Client: The target is a DUF302 domain-containing protein from a Gammaproteobacteria bacterium, and the sequence shown may be one domain of it. The site combines a helical stretch from Asp51 to Asn62 with nearby loops and the chain's end, around Gly168 to Leu170. The binder is an 80-residue minibinder.
Target sequence: MKKTLQTGLILLLGYSTYLLAEDEITELPENCNPPLLNMIQCPIADDVSMDDASDSMKLRANALNFKLVAHMPLSEQVKAMGGESKRMEIFQFCDAMIAAKMVKNSLIFAGFLPCRIAMVEDQKGKAWLITMDMDSMVKSAGLPEELIGAATTVRNNIYNILAAGATGDL
Starting binder: EPITEEEAYELFDLYFDRAYYGEGPFKSPEEFIAEAKKYFPEIPDDVLVIVFAFGDYAYKNDEDDAEDMVKRAMRHVRRR

In silico complex, binder last:
Amino acid sequence: MKKTLQTGLILLLGYSTYLLAEDEITELPENCNPPLLNMIQCPIADDVSMDDASDSMKLRANALNFKLVAHMPLSEQVKAMGGESKRMEIFQFCDAMIAAKMVKNSLIFAGFLPCRIAMVEDQKGKAWLITMDMDSMVKSAGLPEELIGAATTVRNNIYNILAAGATGDL
Amino acid sequence: EPITEEEAYELFDLYFDRAYYGEGPFKSPEEFIAEAKKYFPEIPDDVLVIVFAFGDYAYKNDEDDAEDMVKRAMRHVRRR
Repeated sequence: MKKTLQTGLILLLGYSTYLLAEDEITELPENCNPPLLNMIQCPIADDVSMDDASDSMKLRANALNFKLVAHMPLSEQVKAMGGESKRMEIFQFCDAMIAAKMVKNSLIFAGFLPCRIAMVEDQKGKAWLITMDMDSMVKSAGLPEELIGAATTVRNNIYNILAAGATGDL
Repeated sequence: EPITEEEAYELFDLYFDRAYYGEGPFKSPEEFIAEAKKYFPEIPDDVLVIVFAFGDYAYKNDEDDAEDMVKRAMRHVRRR
């Protein structure tokens, strides 16, 4: 591992300008498949590589102050164990303060957190991003009023990150 | 090619000098663009946004592979 930089400074991002987009709902790309098993599967555009999609998701999450807390290149583990796999990677994103609020309300939310986006290649070589249908989950959860804003923030951030990956936007 | 690899390294040096040895990381892409234009007035804003995005990510996530960062940034510069 190359170490060329000092330990970073404490950074205070004020109230995020992205969060101050003022009640706008982030939409998934229109070309996503209908929900299945509480998941939504969205294609990565044909002119966007999976490496570029990965960069776009990471950079967009950073711009939203939404931390990438785990990256699991699962297909590489399959290959290391002697198996065959098309590319398959799991990205997990979290706002720790929001997560703490939700878990304080109900422990069951720890089973949903941190939120994940899977990047997978199908047998035809087409690349996809997959995440939870968070609109259905929020609708069914009966959240207390004080958590609806936090849940909406998480939902918007995940959908924003996914859309950036799908289009290669930064 | 909107920038060379050498120019990309110089832009990242500008970011990290400020982040580690100056006032702290740039607070927005616009702030980085304003500073970068003092040295590289010819580099388009959308390229500078790409450099800012990679630099800010690397700083906040303690990534320390400058060569990899430059290669990834240049790939996005070429695709734009």
What does this site offer?

Consultant: Acid and grease, side by side. Target Asp52 and Asp55 invite positive charge, while target Leu59 and Leu170 offer nonpolar surface. The starting binder answers with two helices. Helix 3 brings Ile50, Ala53, Phe54, Asp56 and Tyr57; helix 4 brings Arg72, Arg75, His76 and Arg79. All of this, structures and binding effects alike, is computed and would need experiments to confirm it. The starting binder is the first incumbent.

Client: The first candidate changes alanine 19 to serine, tyrosine 57 to glutamine and histidine 76 to asparagine. Ala19 has no steady target contact. Tyr57 lies against target Lys58, Leu59 and Asn62. His76 hydrogen-bonds to target Asp52 and Asp55 and also touches Leu170. Is binding preserved?

Consultant: No, it is predicted to be much reduced, so the incumbent stays. Gln57 loses Lys58, and Asn76 keeps a hydrogen bond to Asp55 and contact with Leu170 but lets go of Asp52. Lost aromatic surface may be to blame, though the mutations can't be separated.

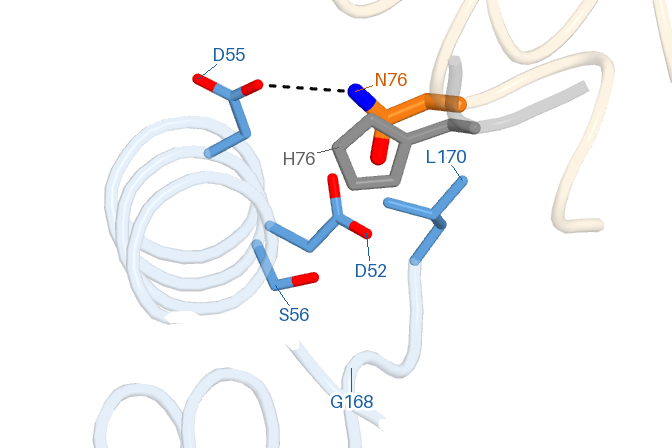
Close-up of the binder's histidine 76 to asparagine, old side chain gray, new one orange, with target Asp52, Asp55, Ser56, Gly168 and Leu170 in blue. In every panel, a dashed line is a polar contact in that particular model; the text goes by what most predictions agree on, which may be fewer bonds.

Client: Next, phenylalanine 16 to valine, in helix 1, where the old side chain has no steady target contact. Does it reduce binding?

Consultant: No, binding is predicted to hold at about the same level, and the incumbent stays. Val16 makes no steady contact either, so there was probably little to lose at the interface.

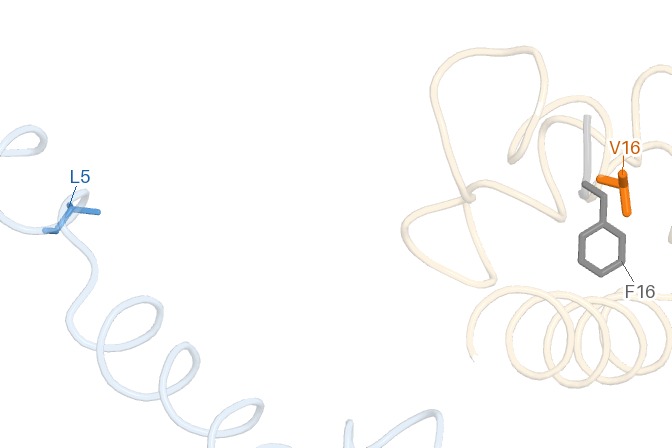
Close-up of the binder's phenylalanine 16 to valine, with target Leu5 drawn.

Client: Now arginine 72 to glutamine, in helix 4. Arg72 forms a salt bridge with target Asp55, though it also sits near the like-charged Lys58. Is this candidate worse than the incumbent?

Consultant: Yes, it is predicted to be worse, and the incumbent stays. Gln72 only grazes Asp55, and Ala53 loses its contact with target Leu59. The likely reason is charge: neutral glutamine can't form a salt bridge.

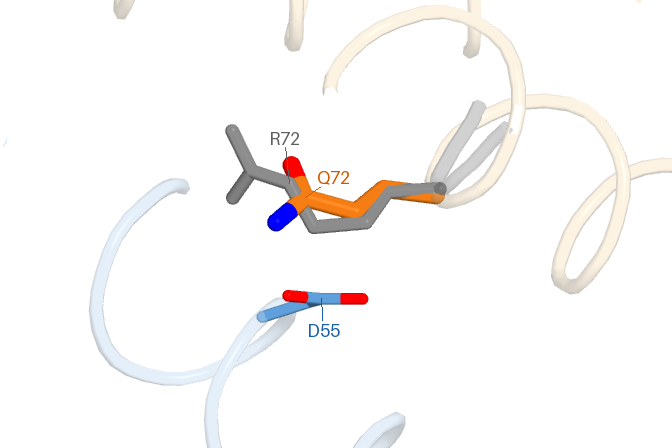
Close-up of the binder's arginine 72 to glutamine, with target Asp55 drawn.

Client: What if arginine 72 to glutamine comes with aspartate 56 to serine and asparagine 61 to aspartate? Asp56 hydrogen-bonds to target Asn62, and Asn61 has only slight contact with target Asn62 and Lys67. Does the set tend to improve or spoil binding?

Consultant: It is predicted to spoil it badly; the incumbent stays. Ser56 keeps the hydrogen bond to Asn62, Asp61 has no steady contact, and Gln72 again loses the salt bridge. Binder Lys60 picks up Asn62 and Asn65, while His76 loses its hydrogen bond to Asp52. The missing charge at 72 probably contributes, but the rest of the drop can't be assigned.

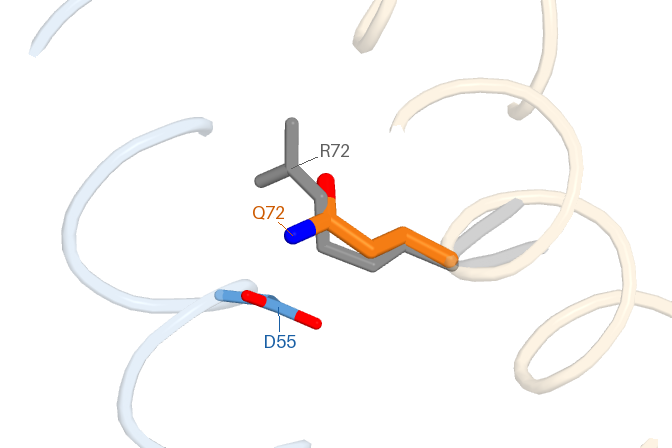
Close-up of the binder's arginine 72 to glutamine in the triple mutant, the old binder laid onto the new pose, with target Asp55 drawn.

Client: Then aspartate 56 to glutamate, aspartate 65 to lysine and arginine 79 to lysine. Asp56 has its hydrogen bond to target Asn62, and Asp65 no steady contact. Arg79 pairs with target Asp52, hydrogen-bonds to the backbone of Gly168 and lies against that glycine. A better binder or a worse one?

Consultant: A much worse one, by prediction, so the incumbent stays. Glu56 has only marginal contact with Asn62, and Lys65 has none that is steady. Lys79 keeps the salt bridge but loses Gly168. Charge alone may not replace everything arginine does there, though the change at 56 could matter as much.

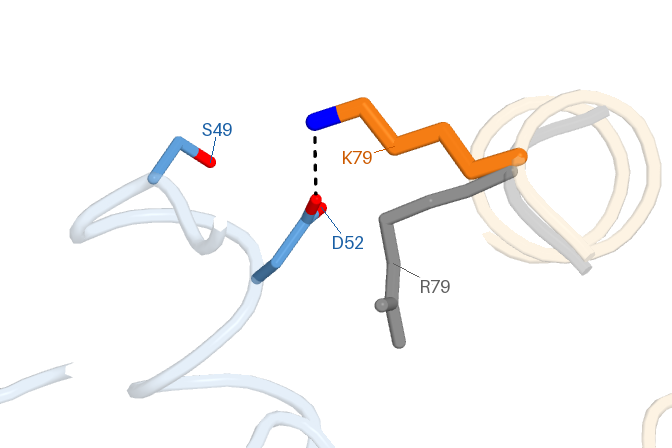
Close-up of the binder's arginine 79 to lysine, the old binder laid onto the new pose, with target Ser49 and Asp52 drawn.

Client: Phenylalanine 54 to tyrosine, in helix 3. Phe54 lies against target Asp55 and Leu59. What is the consequence for binding?

Consultant: Enhanced binding, by prediction, so this candidate becomes the incumbent and carries Tyr54 forward. Tyr54 keeps both contacts and adds a hydrogen bond to Asp55, a plausible gain from its polar hydroxyl. The pose also shifts: Val49 now meets Leu170, while His76 loses Asp52 and its hydrogen bond to Asp55.

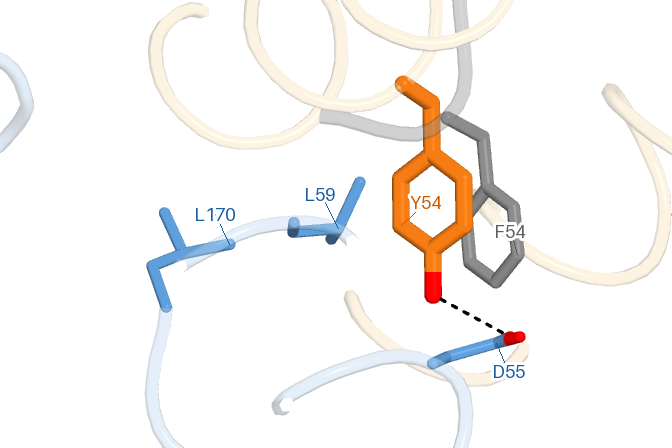
Close-up of the binder's phenylalanine 54 to tyrosine, with target Asp55, Leu59 and Leu170 drawn.

Client: On that background, histidine 76 to phenylalanine. His76 now touches only target Leu170. Is binding preserved?

Consultant: Yes, it is predicted to be essentially preserved, and the incumbent keeps His76. Phe76 spreads over Asp52, Asp55, Ser56 and Leu170, but Val49 loses Leu170 and Arg79 loses its packing against Asp52. Those losses may offset the wider aromatic contact.

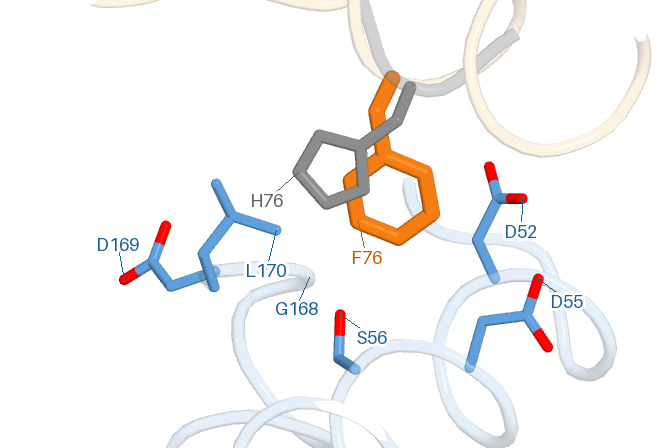
Close-up of the binder's histidine 76 to phenylalanine, with target Asp52, Asp55, Ser56, Gly168, Asp169 and Leu170 drawn.

Client: Alanine 53 to tryptophan, in helix 3. Ala53 sits against target Leu59. Does the mutation reduce binding?

Consultant: Yes, sharply, according to the prediction, and the incumbent stays. Trp53 leaves Leu59 and lies against target Ala63 instead. Its bulk probably doesn't suit a place that alanine fills, and new contacts from Tyr54 and His76 don't make up for it.

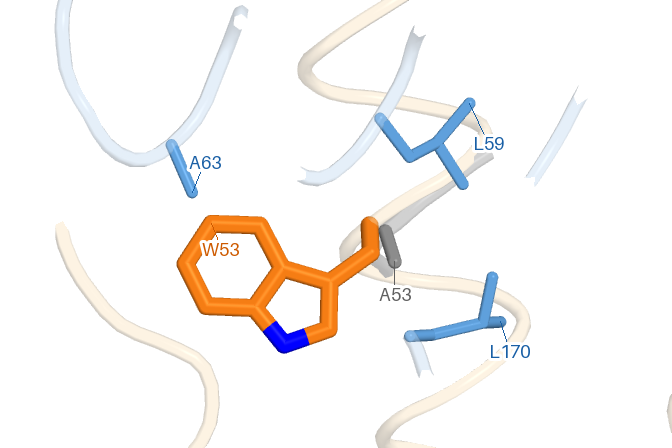
Close-up of the binder's alanine 53 to tryptophan, the old binder laid onto the new pose, with target Leu59, Ala63 and Leu170 drawn.

Client: Phenylalanine 52 to glutamine, also in helix 3. Phe52 rests on target Tyr18. Is this candidate worse than the incumbent?

Consultant: No, it is predicted to be about equivalent, and the incumbent stays. Gln52 has no steady contact, so the aromatic partnership with Tyr18 seems dispensable. A new hydrogen bond from Asn61 to target Asn62 may compensate.

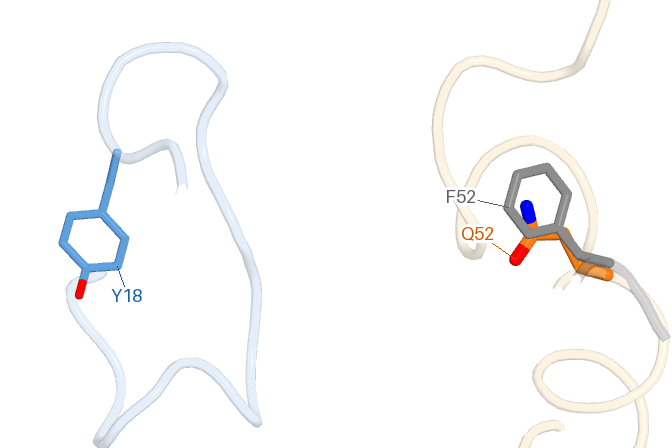
Close-up of the binder's phenylalanine 52 to glutamine, with target Tyr18 drawn.

Client: Back to position 72, now arginine to lysine. Arg72 holds its salt bridge with target Asp55. Improve or spoil?

Consultant: Neither, it seems: predicted binding is about the same, and the incumbent stays. Lys72 keeps the salt bridge, which fits the idea that positive charge is what counts here. Tyr54 does lose its contacts with Asp55, while His76 gains a hydrogen bond to the backbone of Gly168.

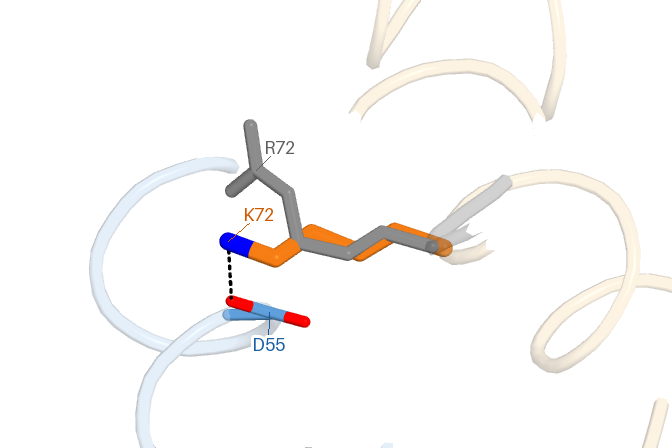
Close-up of the binder's arginine 72 to lysine, with target Asp55 drawn.

Client: Glutamate 30 to aspartate, in helix 2, with no steady target contact to begin with. Does it make a better or a worse binder?

Consultant: Neither; it is expected to stay comparable, and the incumbent stays. Asp30 has no steady contact either, and the negative charge is unchanged.

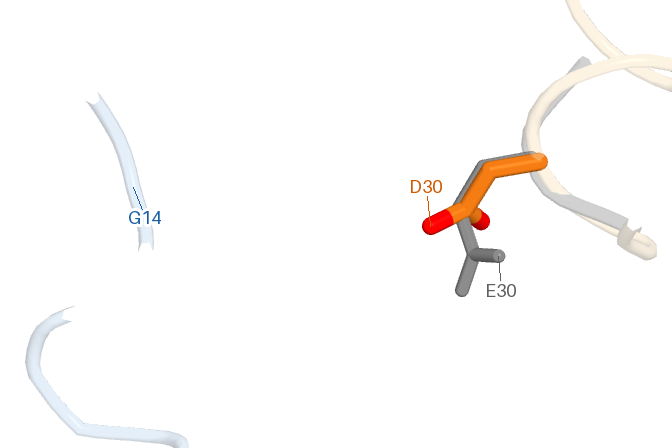
Close-up of the binder's glutamate 30 to aspartate, with target Gly14 drawn.

Client: Now isoleucine 33 to valine, tyrosine 54 back to phenylalanine, and histidine 76 to phenylalanine. Ile33 has no steady contact. Tyr54 hydrogen-bonds to target Asp55 and lies against Asp55 and Leu59, and His76 touches Leu170. What is the consequence?

Consultant: Enhanced binding, by prediction. This candidate becomes the incumbent, with Val33, Phe54 and Phe76. Phe54 gives up the hydrogen bond but keeps its packing, and Phe76 covers Asp52, Asp55, Ser56 and Leu170. Val33 has no steady contact. That wider aromatic surface may help, yet the same change at 76 was neutral beside Tyr54, so the credit belongs to the combination.

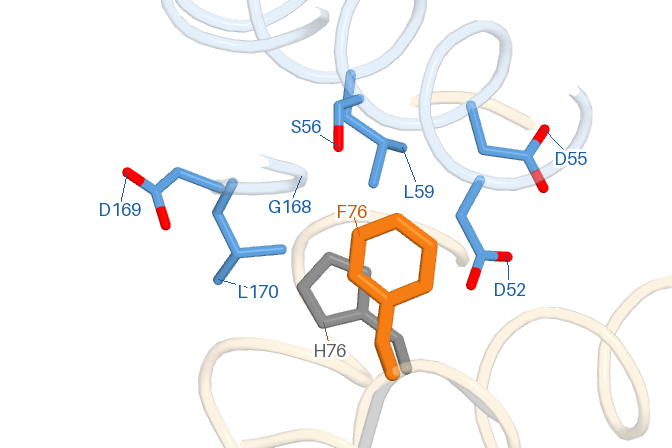
Close-up of the binder's histidine 76 to phenylalanine in the triple mutant, with target Asp52, Asp55, Ser56, Leu59, Gly168, Asp169 and Leu170 drawn.

Client: Phenylalanine 12 to arginine, arginine 18 to tyrosine and methionine 74 to phenylalanine. None of the old residues has a steady target contact. Is binding preserved?

Consultant: No, it is predicted to be reduced, and the incumbent stays. The new residues make no steady contact either, so the contacts don't explain the result.

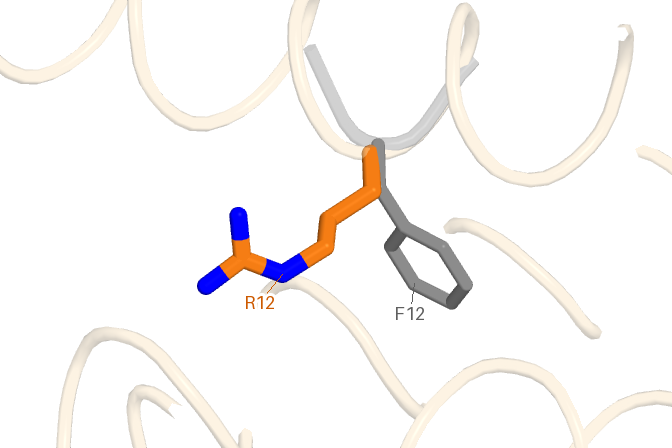
Close-up of the binder's phenylalanine 12 to arginine, the old binder laid onto the new pose, with no target residue close enough to be drawn.

Client: Valine 49 to methionine, tyrosine 57 to asparagine and phenylalanine 76 to asparagine. Val49 has a faint contact with target Leu170. Tyr57 covers Lys58, Leu59 and Asn62, and Phe76 covers Asp52, Asp55, Ser56 and Leu170. Does this reduce binding?

Consultant: Yes, the prediction is a large loss, and the incumbent stays. Met49 has no steady contact, and Asn57 drops Lys58. Asn76 hydrogen-bonds to Asp55 and touches Leu170, but no longer covers Asp52 or Ser56. Losing two aromatic side chains is a likely cause, with the shares unknown.

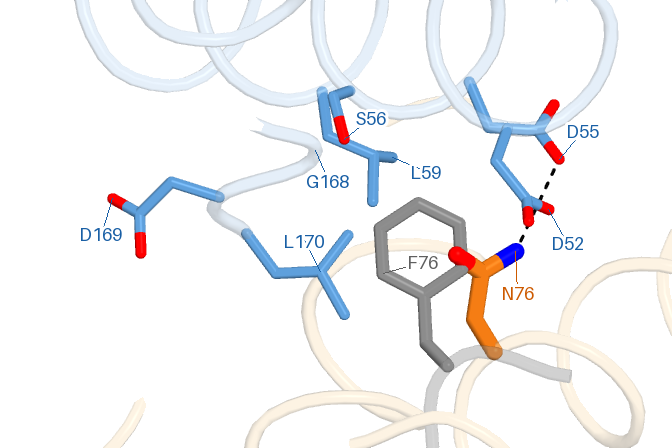
Close-up of the binder's phenylalanine 76 to asparagine, with target Asp52, Asp55, Ser56, Leu59, Gly168, Asp169 and Leu170 drawn.

Client: Isoleucine 50 to threonine, in helix 3. Ile50 lies against target Leu170. Is it worse than the incumbent?

Consultant: Yes, it is predicted to be worse, and the incumbent stays. Thr50 has only a weak contact with Leu170, and Phe76 loses Asp52. Threonine is smaller and more polar, which probably suits a leucine less well.

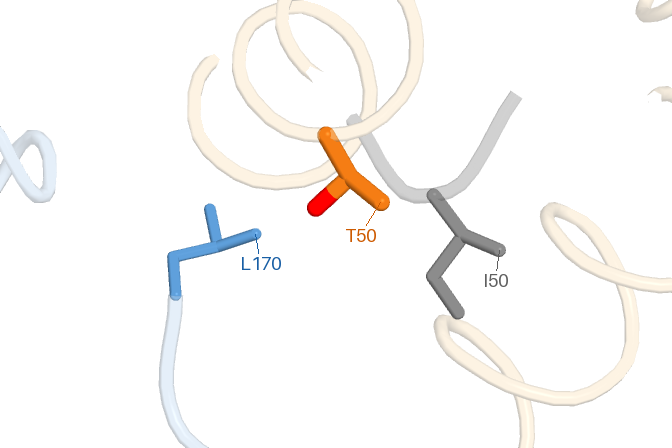
Close-up of the binder's isoleucine 50 to threonine, with target Leu170 drawn.

Client: Valine 49 to alanine, lysine 60 to glutamine and phenylalanine 76 to arginine. Val49 has its faint contact with target Leu170, Lys60 a slight one with Asn62 and Asn65, and Phe76 its broad aromatic cover. Improve or spoil?

Consultant: It is predicted to spoil binding badly, and the incumbent stays. Ala49 has no steady contact, and Gln60 lies against Asn62. Arg76 gains a salt bridge with Asp52 and hydrogen bonds to Ser56 and to the backbone of Asp52 and Gly168, but loses Asp55. Arg79 also loses its packing against Gly168, perhaps because a like charge now sits nearby. The mutations can't be separated.

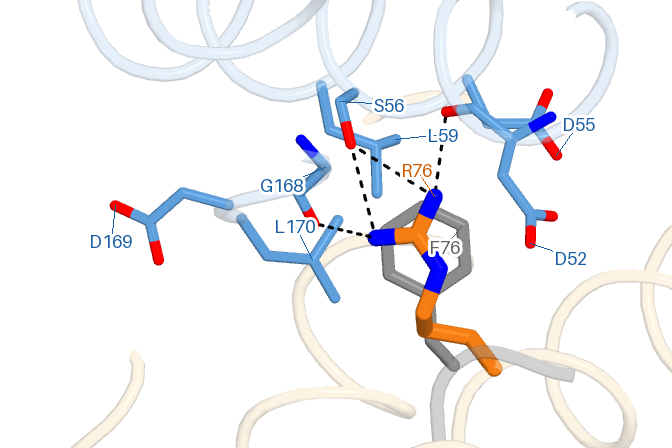
Close-up of the binder's phenylalanine 76 to arginine, with target Asp52, Asp55, Ser56, Leu59, Gly168, Asp169 and Leu170 drawn.

Client: Which design ends up best?

Consultant: The incumbent with Val33, Phe54 and Phe76, predicted to be far better than the start. Since Phe54 is the original residue, it differs from the start only at 33 and 76.
Final binder: EPITEEEAYELFDLYFDRAYYGEGPFKSPEEFVAEAKKYFPEIPDDVLVIVFAFGDYAYKNDEDDAEDMVKRAMRFVRRR

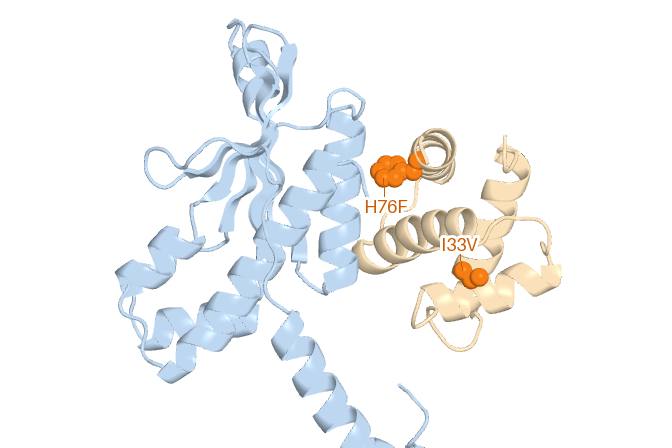
The whole modelled complex, target pale blue and binder pale orange, with the side chains that differ from the start as orange spheres.

Client: So what does this target want from a binder?

Consultant: The predictions favor positive charge facing Asp52 and Asp55, with nonpolar and aromatic surface beside it. Position 72 needs that charge: lysine holds where glutamine alone loses. Arg75 pairs with both aspartates but is untested. Arg79 is best kept, though lysine was tried there only in company. Position 50 wants a greasy side chain for Leu170, and 53 a small one beside Leu59. Position 54 takes phenylalanine or tyrosine, the better choice apparently depending on its neighbors. At 76, phenylalanine is favored in the final combination; asparagine and arginine appeared only in poor ones. The same doubt covers replacing Tyr57 or Asp56, so keeping both is the cautious choice.

What to avoid is a neutral residue at 72, bulk at 53 and polarity at 50. Positions away from the interface often tolerate change, as 16 and 30 do, but the loss with 12, 18 and 74 warns that they aren't automatically free.